# Tuning a minibinder against an archaeal molybdopterin synthase sulfur carrier subunit

Target, the molybdopterin synthase sulfur carrier subunit: MVKVKLFANFREIVGSKEIEVNVKSVKELLDLLVKDHPKLKDHFSGDKIKEYVHIMINGKIVDDLNVGLKQNDVVAIFPPVSGG

Starting binder: QRLSPEELARLEREIRIFRSEIDRAFEDYERDPGNKDKVIAVFIRQAPNPEEGRRIKRIVLSLFGNPEYRDEIRDLMEIPLDARERALDELRRQ

Here is the predicted structure of the unmutated complex.
Amino acid sequence: MVKVKLFANFREIVGSKEIEVNVKSVKELLDLLVKDHPKLKDHFSGDKIKEYVHIMINGKIVDDLNVGLKQNDVVAIFPPVSGG
Amino acid sequence: QRLSPEELARLEREIRIFRSEIDRAFEDYERDPGNKDKVIAVFIRQAPNPEEGRRIKRIVLSLFGNPEYRDEIRDLMEIPLDARERALDELRRQ
């Protein structure tokens, strides 16, 4: 299982701070989340996903959505933020 | 199977030290918001290289500047700690 931690508006859309899912890549994770929560489509789909979403695996920022996920990985998903 | 008891103990100690760093940084920040740099320093120290450190710093600064997300900064800081704890637990089951 992969632990997924959701932040900001994604936390409210999903209805939880974290979930456990069985997925093998970031792309598969995002597709699962959009399927279960259609409001996420506006954030996770399209050519400019990096402008709408930051993704961390085990605390490391990832730019490639095809990166694989292993059992016990911790993925953080949060929007780009502005301020300060 | 792959790690000796000494190696497992070292990983557990490193996790405990890291948790203490997080706790102390936020205690200092809660007492005095001028200690925001202490929280940022913990984030940067976990980066694998200077470029990632700069990316993480920009993200964390934006979180501090946005009151909507400010309460979530600790949860974000704990991601690498949580990942290490889960990995240690898996190694202990082997």
């Amino acid at each position: 299982m992969v632990k997924v931690k959701l932040f900001a508006n994604f936390r409210e859309i999903v209805g939880s701070k974290e979930i456990e899912v069985n997925v093998k890549s970031v792309k598969e994770l995002l597709d699962l989340l959009v399927k279960d929560h259609p409001k996420l489509k506006d954030h996770f789909s399209g050519d400019k996903i990096k402008e709408y979403v930051h993704i961390m695996i085990n605390g490391k920022i990832v730019d490639d959505l095809n990166v694989g996920l292993k059992q016990n990985d911790v993925v953080a998903i949060f929007p780009p933020v502005s301020g300060g | 199977q792959r790690l000796s008891p000494e190696e497992l103990a070292r990983l557990e100690r490193e996790i405990r030290i890291f948790r203490s760093e997080i706790d102390r940084a936020f205690e200092d920040y809660e007492r005095d918001p001028g200690n925001k740099d202490k929280v940022i320093a913990v984030f940067i120290r976990q980066a694998p290289n200077p470029e990632e450190g700069r990316r993480i710093k920009r993200i964390v600064l934006s979180l501090f500047g946005n009151p909507e997300y400010r309460d979530e900064i600790r949860d974000l800081m704990e991601i690498p700690l949580d990942a290490r704890e889960r990995a240690l637990d898996e190694l202990r089951r082997q």

All structures and outcomes here come from computer prediction, not from measurement.

## Mutant 1

With the starting binder as the baseline, how does S62->G + Y69->H + A83->G fare?

Result: It comes out behind in the prediction. Binder G62 loses serine's hydrogen bond to the target's V81 backbone, loop residue H69 keeps target A8 but loses P79 and V81, and G83 only grazes target N58 and V74. Binder E72's salt bridge to target R11 also goes. Any of these losses could contribute.

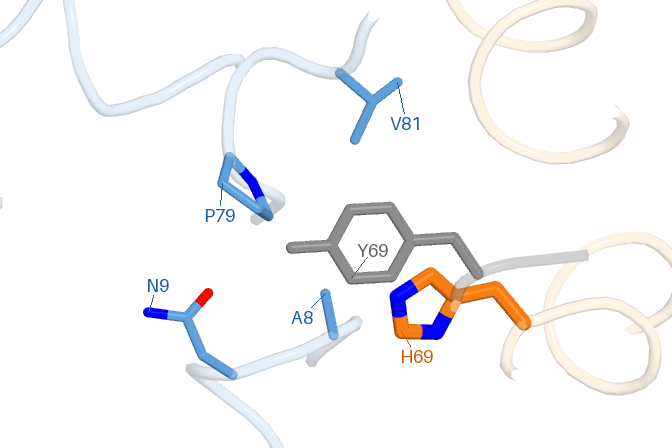
Y69->H near target A8, N9, P79 and V81, with the old side chain gray, the new one orange and the target's residues blue. In every panel, a dashed line is a polar contact in that particular model; the text follows the consensus of the predictions, so the two can differ.

## Mutant 2

What does E72->K + D82->A do in the binder's helix 4?

Result: The mutant falls far behind, with no reliable predicted placement. In the baseline, E72 pairs with target R11, and D82 with target K3 and K5. Removing both acids and putting lysine beside arginine plausibly turns attraction into repulsion.

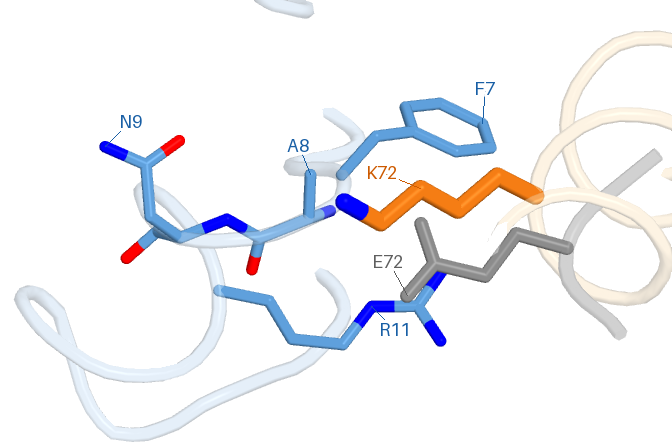
E72->K laid onto the baseline's pose, near target F7, A8, N9 and R11.

## Mutant 3

How does I22->A + A83->G compare?

Result: It trails by a wide margin, and the prediction cannot settle on a pose. Binder A83 rests against target N58 and V74 in the baseline, while I22, in helix 1, has no consistent target contact. Shrinking I22 may undermine the binder's own fold, though the changes are not separated here.

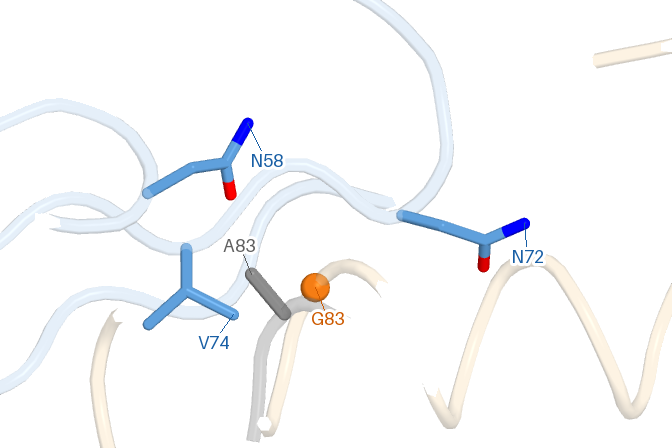
A83->G near target N58, N72 and V74.

## Mutant 4

What follows from P80->L + R86->Q in helix 4?

Result: The prediction is about level. Binder L80 keeps proline's contact with target G59 and adds hydrophobic M56. Q86 gives up arginine's salt bridge to target E20 and hydrogen bonds to the M1 and N72 backbones. The pose shifts, costing binder S62 its bond to target V81. Gains and losses may cancel.

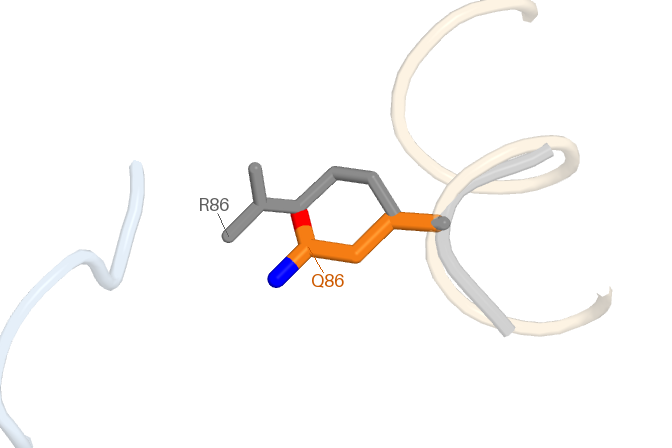
R86->Q with the old binder laid onto the new pose, and no target residue near enough to draw.

## Mutant 5

Where does R58->D + E72->Q + L76->F land?

Result: It roughly ties the baseline. Binder Q72 loses the salt bridge to target R11 but still lies against F7 and R11 and hydrogen-bonds to the A8 backbone, suggesting that a negative charge is dispensable here. Binder F76 meets the same target F7, M56 and F78 as leucine, and D58 just brushes target V81.

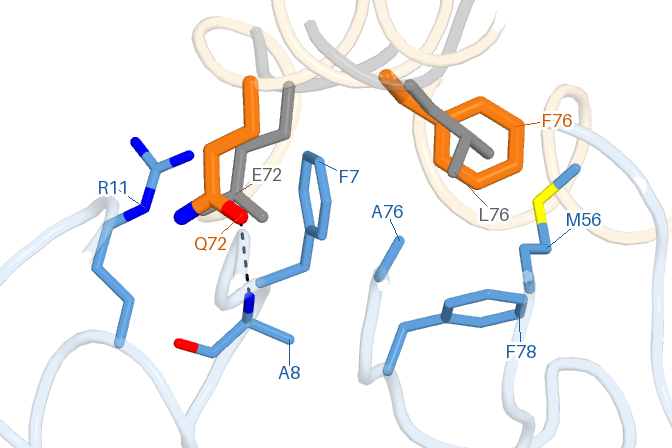
E72->Q + L76->F near target F7, A8, R11, M56, A76 and F78.

## Mutant 6

And R58->D + E72->Q + P80->L?

Result: This comes out ahead in the prediction and becomes the baseline. Binder D58 now rests on target V81, Q72 keeps its bond to the target's A8 backbone, and L80 reaches target M56. The pose shifts: binder Y69 and R86 gain hydrogen bonds to the target's N9 backbone and N58 respectively, while S62 loses its bond to target V81. Each change has already appeared in a level mutant, so the combination may be what matters.

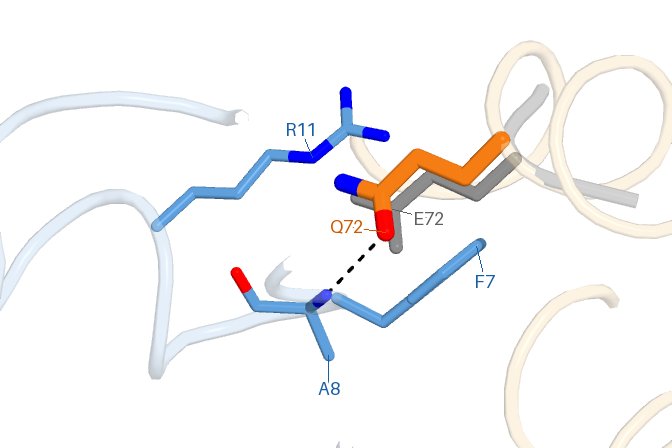
E72->Q near target F7, A8 and R11.

## Mutant 7

What is the effect of L63->M + R86->F?

Result: The mutant slips behind. Binder M63, in helix 3, makes fuller contact with target F7, but F86 loses arginine's hydrogen bonds to target N58 and the N72 backbone. Phenylalanine's side chain cannot donate such bonds, which may outweigh the added packing.

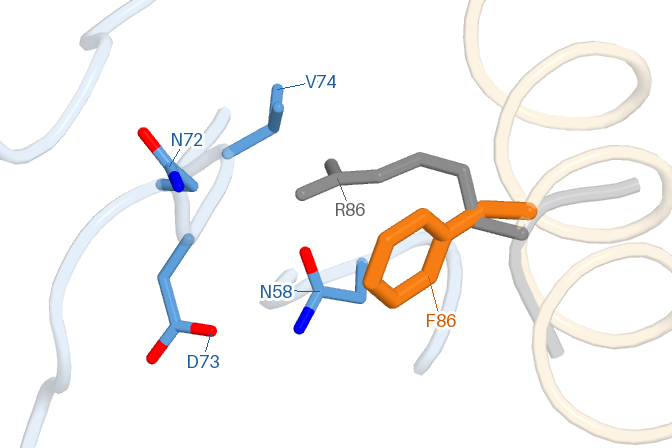
R86->F near target N58, N72, D73 and V74.

## Mutant 8

How does R55->T + E68->K + A83->N perform?

Result: The prediction puts it behind. Binder K68 replaces a like-charge encounter with a salt bridge to target E12, and N83 hydrogen-bonds to the target's N58 backbone. However, T55, though still against target H54 and I61, loses arginine's salt bridge to D63. That loss, or the larger residue at 83, may be the cost.

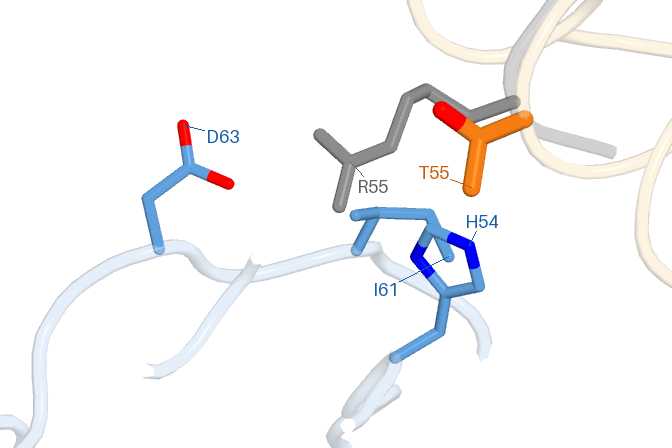
R55->T near target H54, I61 and D63.

## Mutant 9

What about Q72->D + L76->I + L80->F, all in helix 4?

Result: It finishes behind the baseline. Binder D72 forms a salt bridge with target R11, but binder D75 loses its own. Branched I76 no longer reaches target M56, and F80 finds no partners beyond leucine's. The salt bridge seems merely to move while hydrophobic coverage shrinks.

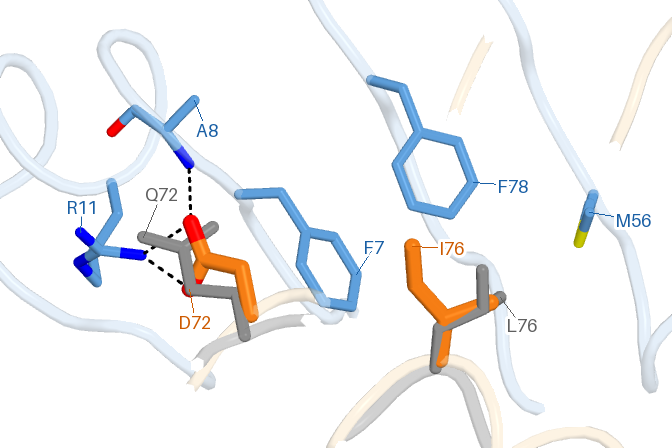
Q72->D + L76->I near target F7, A8, R11, M56 and F78.

## Mutant 10

Where does I56->K + A83->E leave the design?

Result: Behind in the prediction. Binder K56 lies more fully against target M56 and I61 and hydrogen-bonds to the G59 backbone, while E83 touches target N58 as alanine does. Neither charge finds a salt bridge, so shedding water may cost more than the contacts repay.

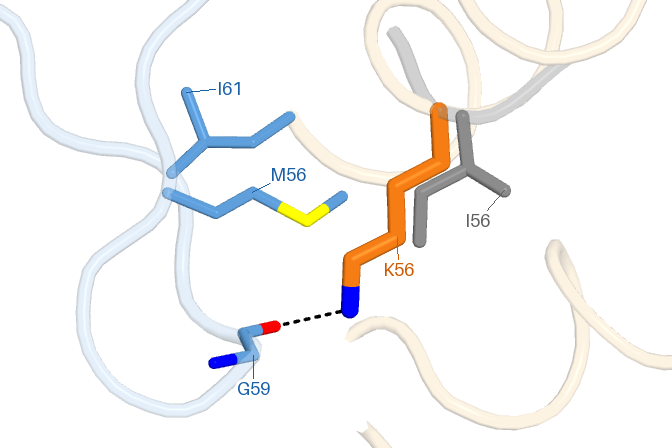
I56->K near target M56, G59 and I61.

## Mutant 11

What happens with S62->G + A83->G?

Result: The pair comes out ahead and is carried forward. The binder's glycines only skim target V81 and N58. Binder V79's position, still isoleucine here, gains contact with target A76, and R86 settles against N58, although L76 leaves target F7. Smaller residues may let the helices seat differently. Unlike in mutant 1, Y69 is retained and S62 has no hydrogen bond left to lose.

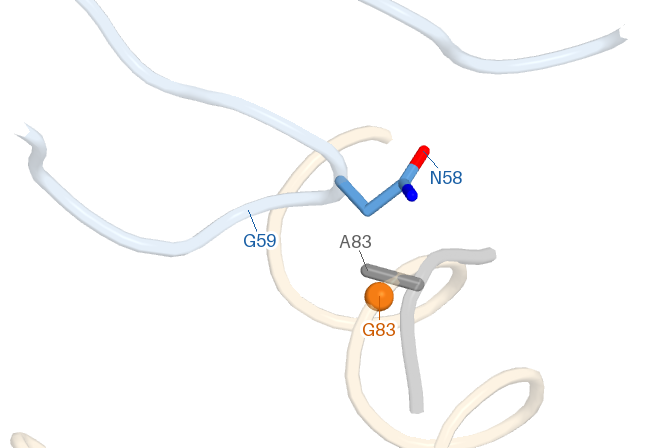
A83->G near target N58 and G59.

## Mutant 12

How does the prediction treat E68->K + M77->Y + I79->V?

Result: The mutant moves ahead and takes over as the baseline. Binder K68 turns repulsion from target E12 into a salt bridge. V79 keeps target A76 but releases K5 and F7, and Y77 has no lasting target contact. Binder D58 gains a bond to the target's V81 backbone, and L63 reaches target F78. Charge matching is a plausible contributor, though mutant 8 shows it is no guarantee.

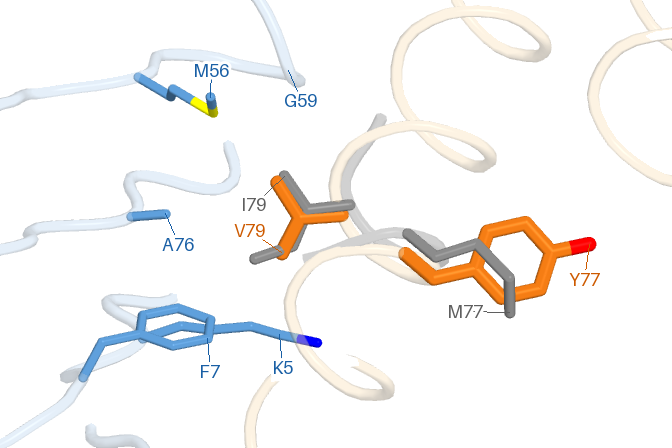
I79->V + M77->Y near target K5, F7, M56, G59 and A76.

## Mutant 13

What comes of A9->D + Y29->K + A47->G?

Result: It drops far behind. None of these binder positions steadily touches the target, before or after, yet D58 loses target V81 and L63 loses target F78. Disturbing helix 1 or the loop at 47 may affect the interface through the fold.

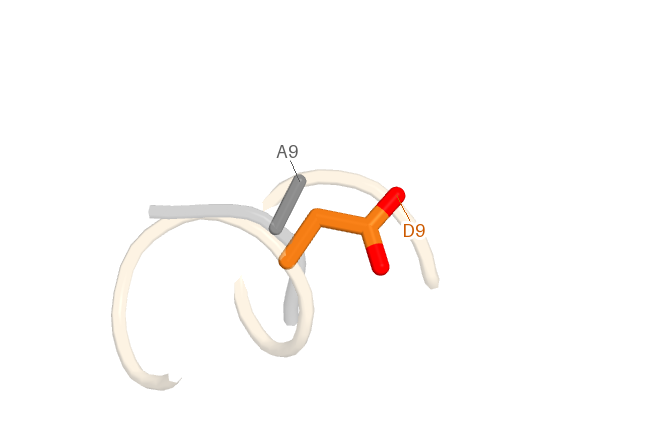
A9->D, with no target residue close enough to draw.

## Mutant 14

How does N49->S + G65->A measure up?

Result: It comes out behind. Neither binder position holds a target contact in either form. Binder L63 loses target F78 while Y69 regains its bond to the target's N9 backbone, but the contacts offer no clear explanation.

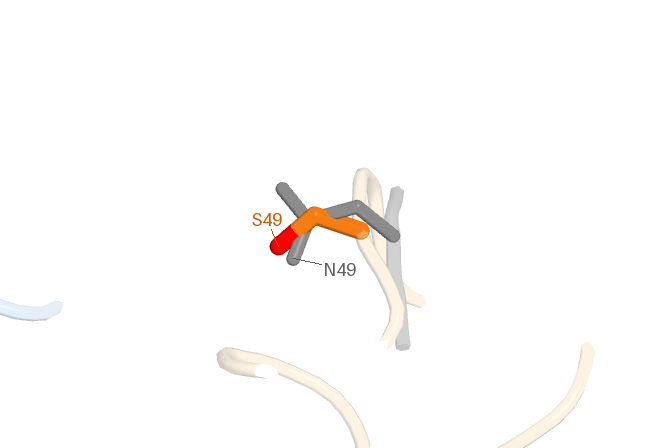
N49->S, with no target residue in drawing range.

## Mutant 15

What does E52->Q + K68->V + R86->I bring?

Result: The prediction leaves it far behind. Binder Q52 gains a hydrogen bond to the target's I61 backbone, but V68 loses the salt bridge to target E12 and I86 the bond to the target's N72 backbone. Binder D58 also loses its bonds to target H54 and V81. Hydrophobic side chains appear ill suited to these polar partners.

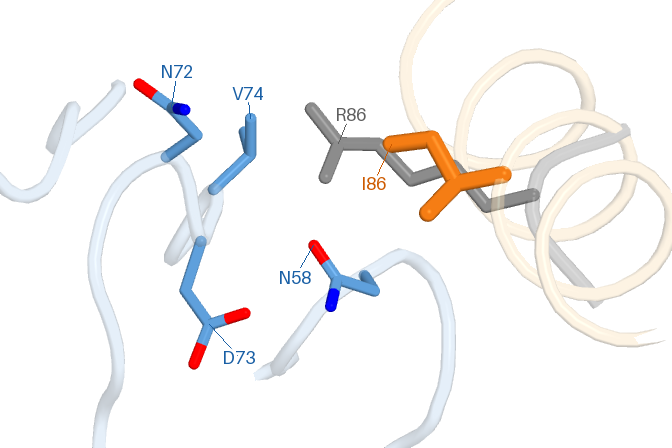
R86->I near target N58, N72, D73 and V74.

## Mutant 16

Where does L61->M + D75->R + D82->Y stand?

Result: Far behind the baseline. Binder R75 stays on target F7 but replaces the salt bridge to R11 with a like charge, a likely penalty. M61 loses a faint contact with target V81, and D58 lets go of V81 too. Binder Y82 gains packing on target V74 and a bond to the N72 backbone, apparently too little to compensate.

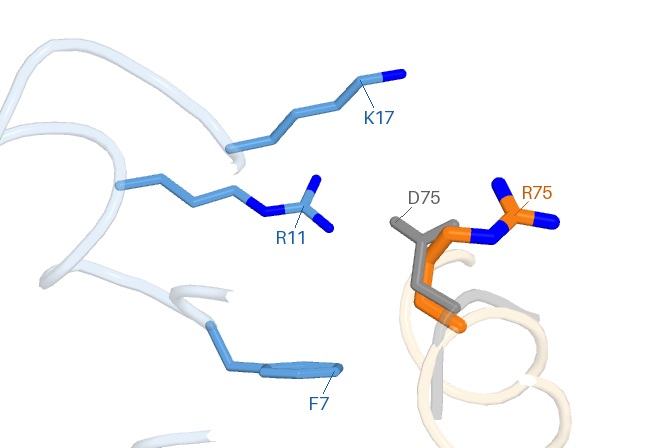
D75->R near target F7, R11 and K17.

## Mutant 17

What is the outcome of E51->R + L76->F?

Result: The two designs run about even, so the baseline stays. Binder R51 gains a salt bridge to target D63, and F76 adds target F7 to M56 and F78. Binder D58 loses its bond to the target's V81 backbone, perhaps offsetting those gains.

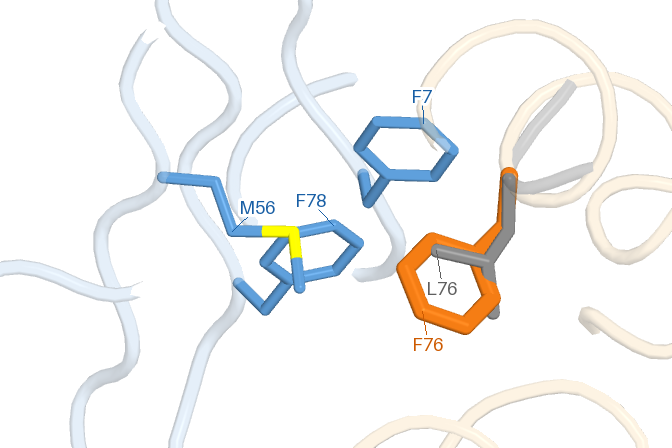
L76->F near target F7, M56 and F78.

## What this target wants

The best design is mutant 12, far ahead of the start in the prediction and with a confidently modelled interface. It carries R58->D + S62->G + E68->K + E72->Q + M77->Y + I79->V + P80->L + A83->G.

Final binder: QRLSPEELARLEREIRIFRSEIDRAFEDYERDPGNKDKVIAVFIRQAPNPEEGRRIKDIVLGLFGNPKYRDQIRDLYEVLLDGRERALDELRRQ

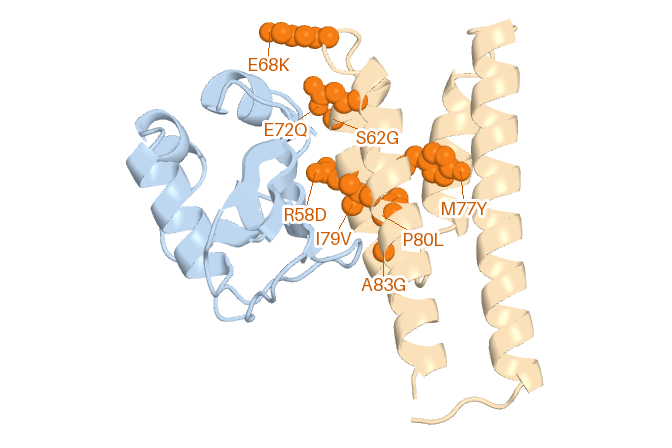
The final complex, with the target pale blue, the binder pale orange and side chains that differ from the start as orange spheres.

The predictions favor hydrophobic side chains at binder positions 59, 63, 76, 79 and 80, covering the target's strand residues F7, H54, M56, A76 and F78. Leucine or phenylalanine suits 76, and glycines at 62 and 83 help as a pair in the shifted pose.

Around that patch, they favor matched charges: binder R55 with target D63, K68 with target E12, and D75 with target R11. Hydrogen bonds complete the rim, from binder D58 to target H54 and V81, Y69 to target E12, Q72 to target A8, and R86 to target N72.

They disfavor mutants with positive charges at binder 72 or 75, hydrophobic replacements at 68 or 86, or unpaired charges at 56 and 83. Changes away from the interface can also set a design back. Because every mutant combines changes, these preferences for individual positions remain inferences.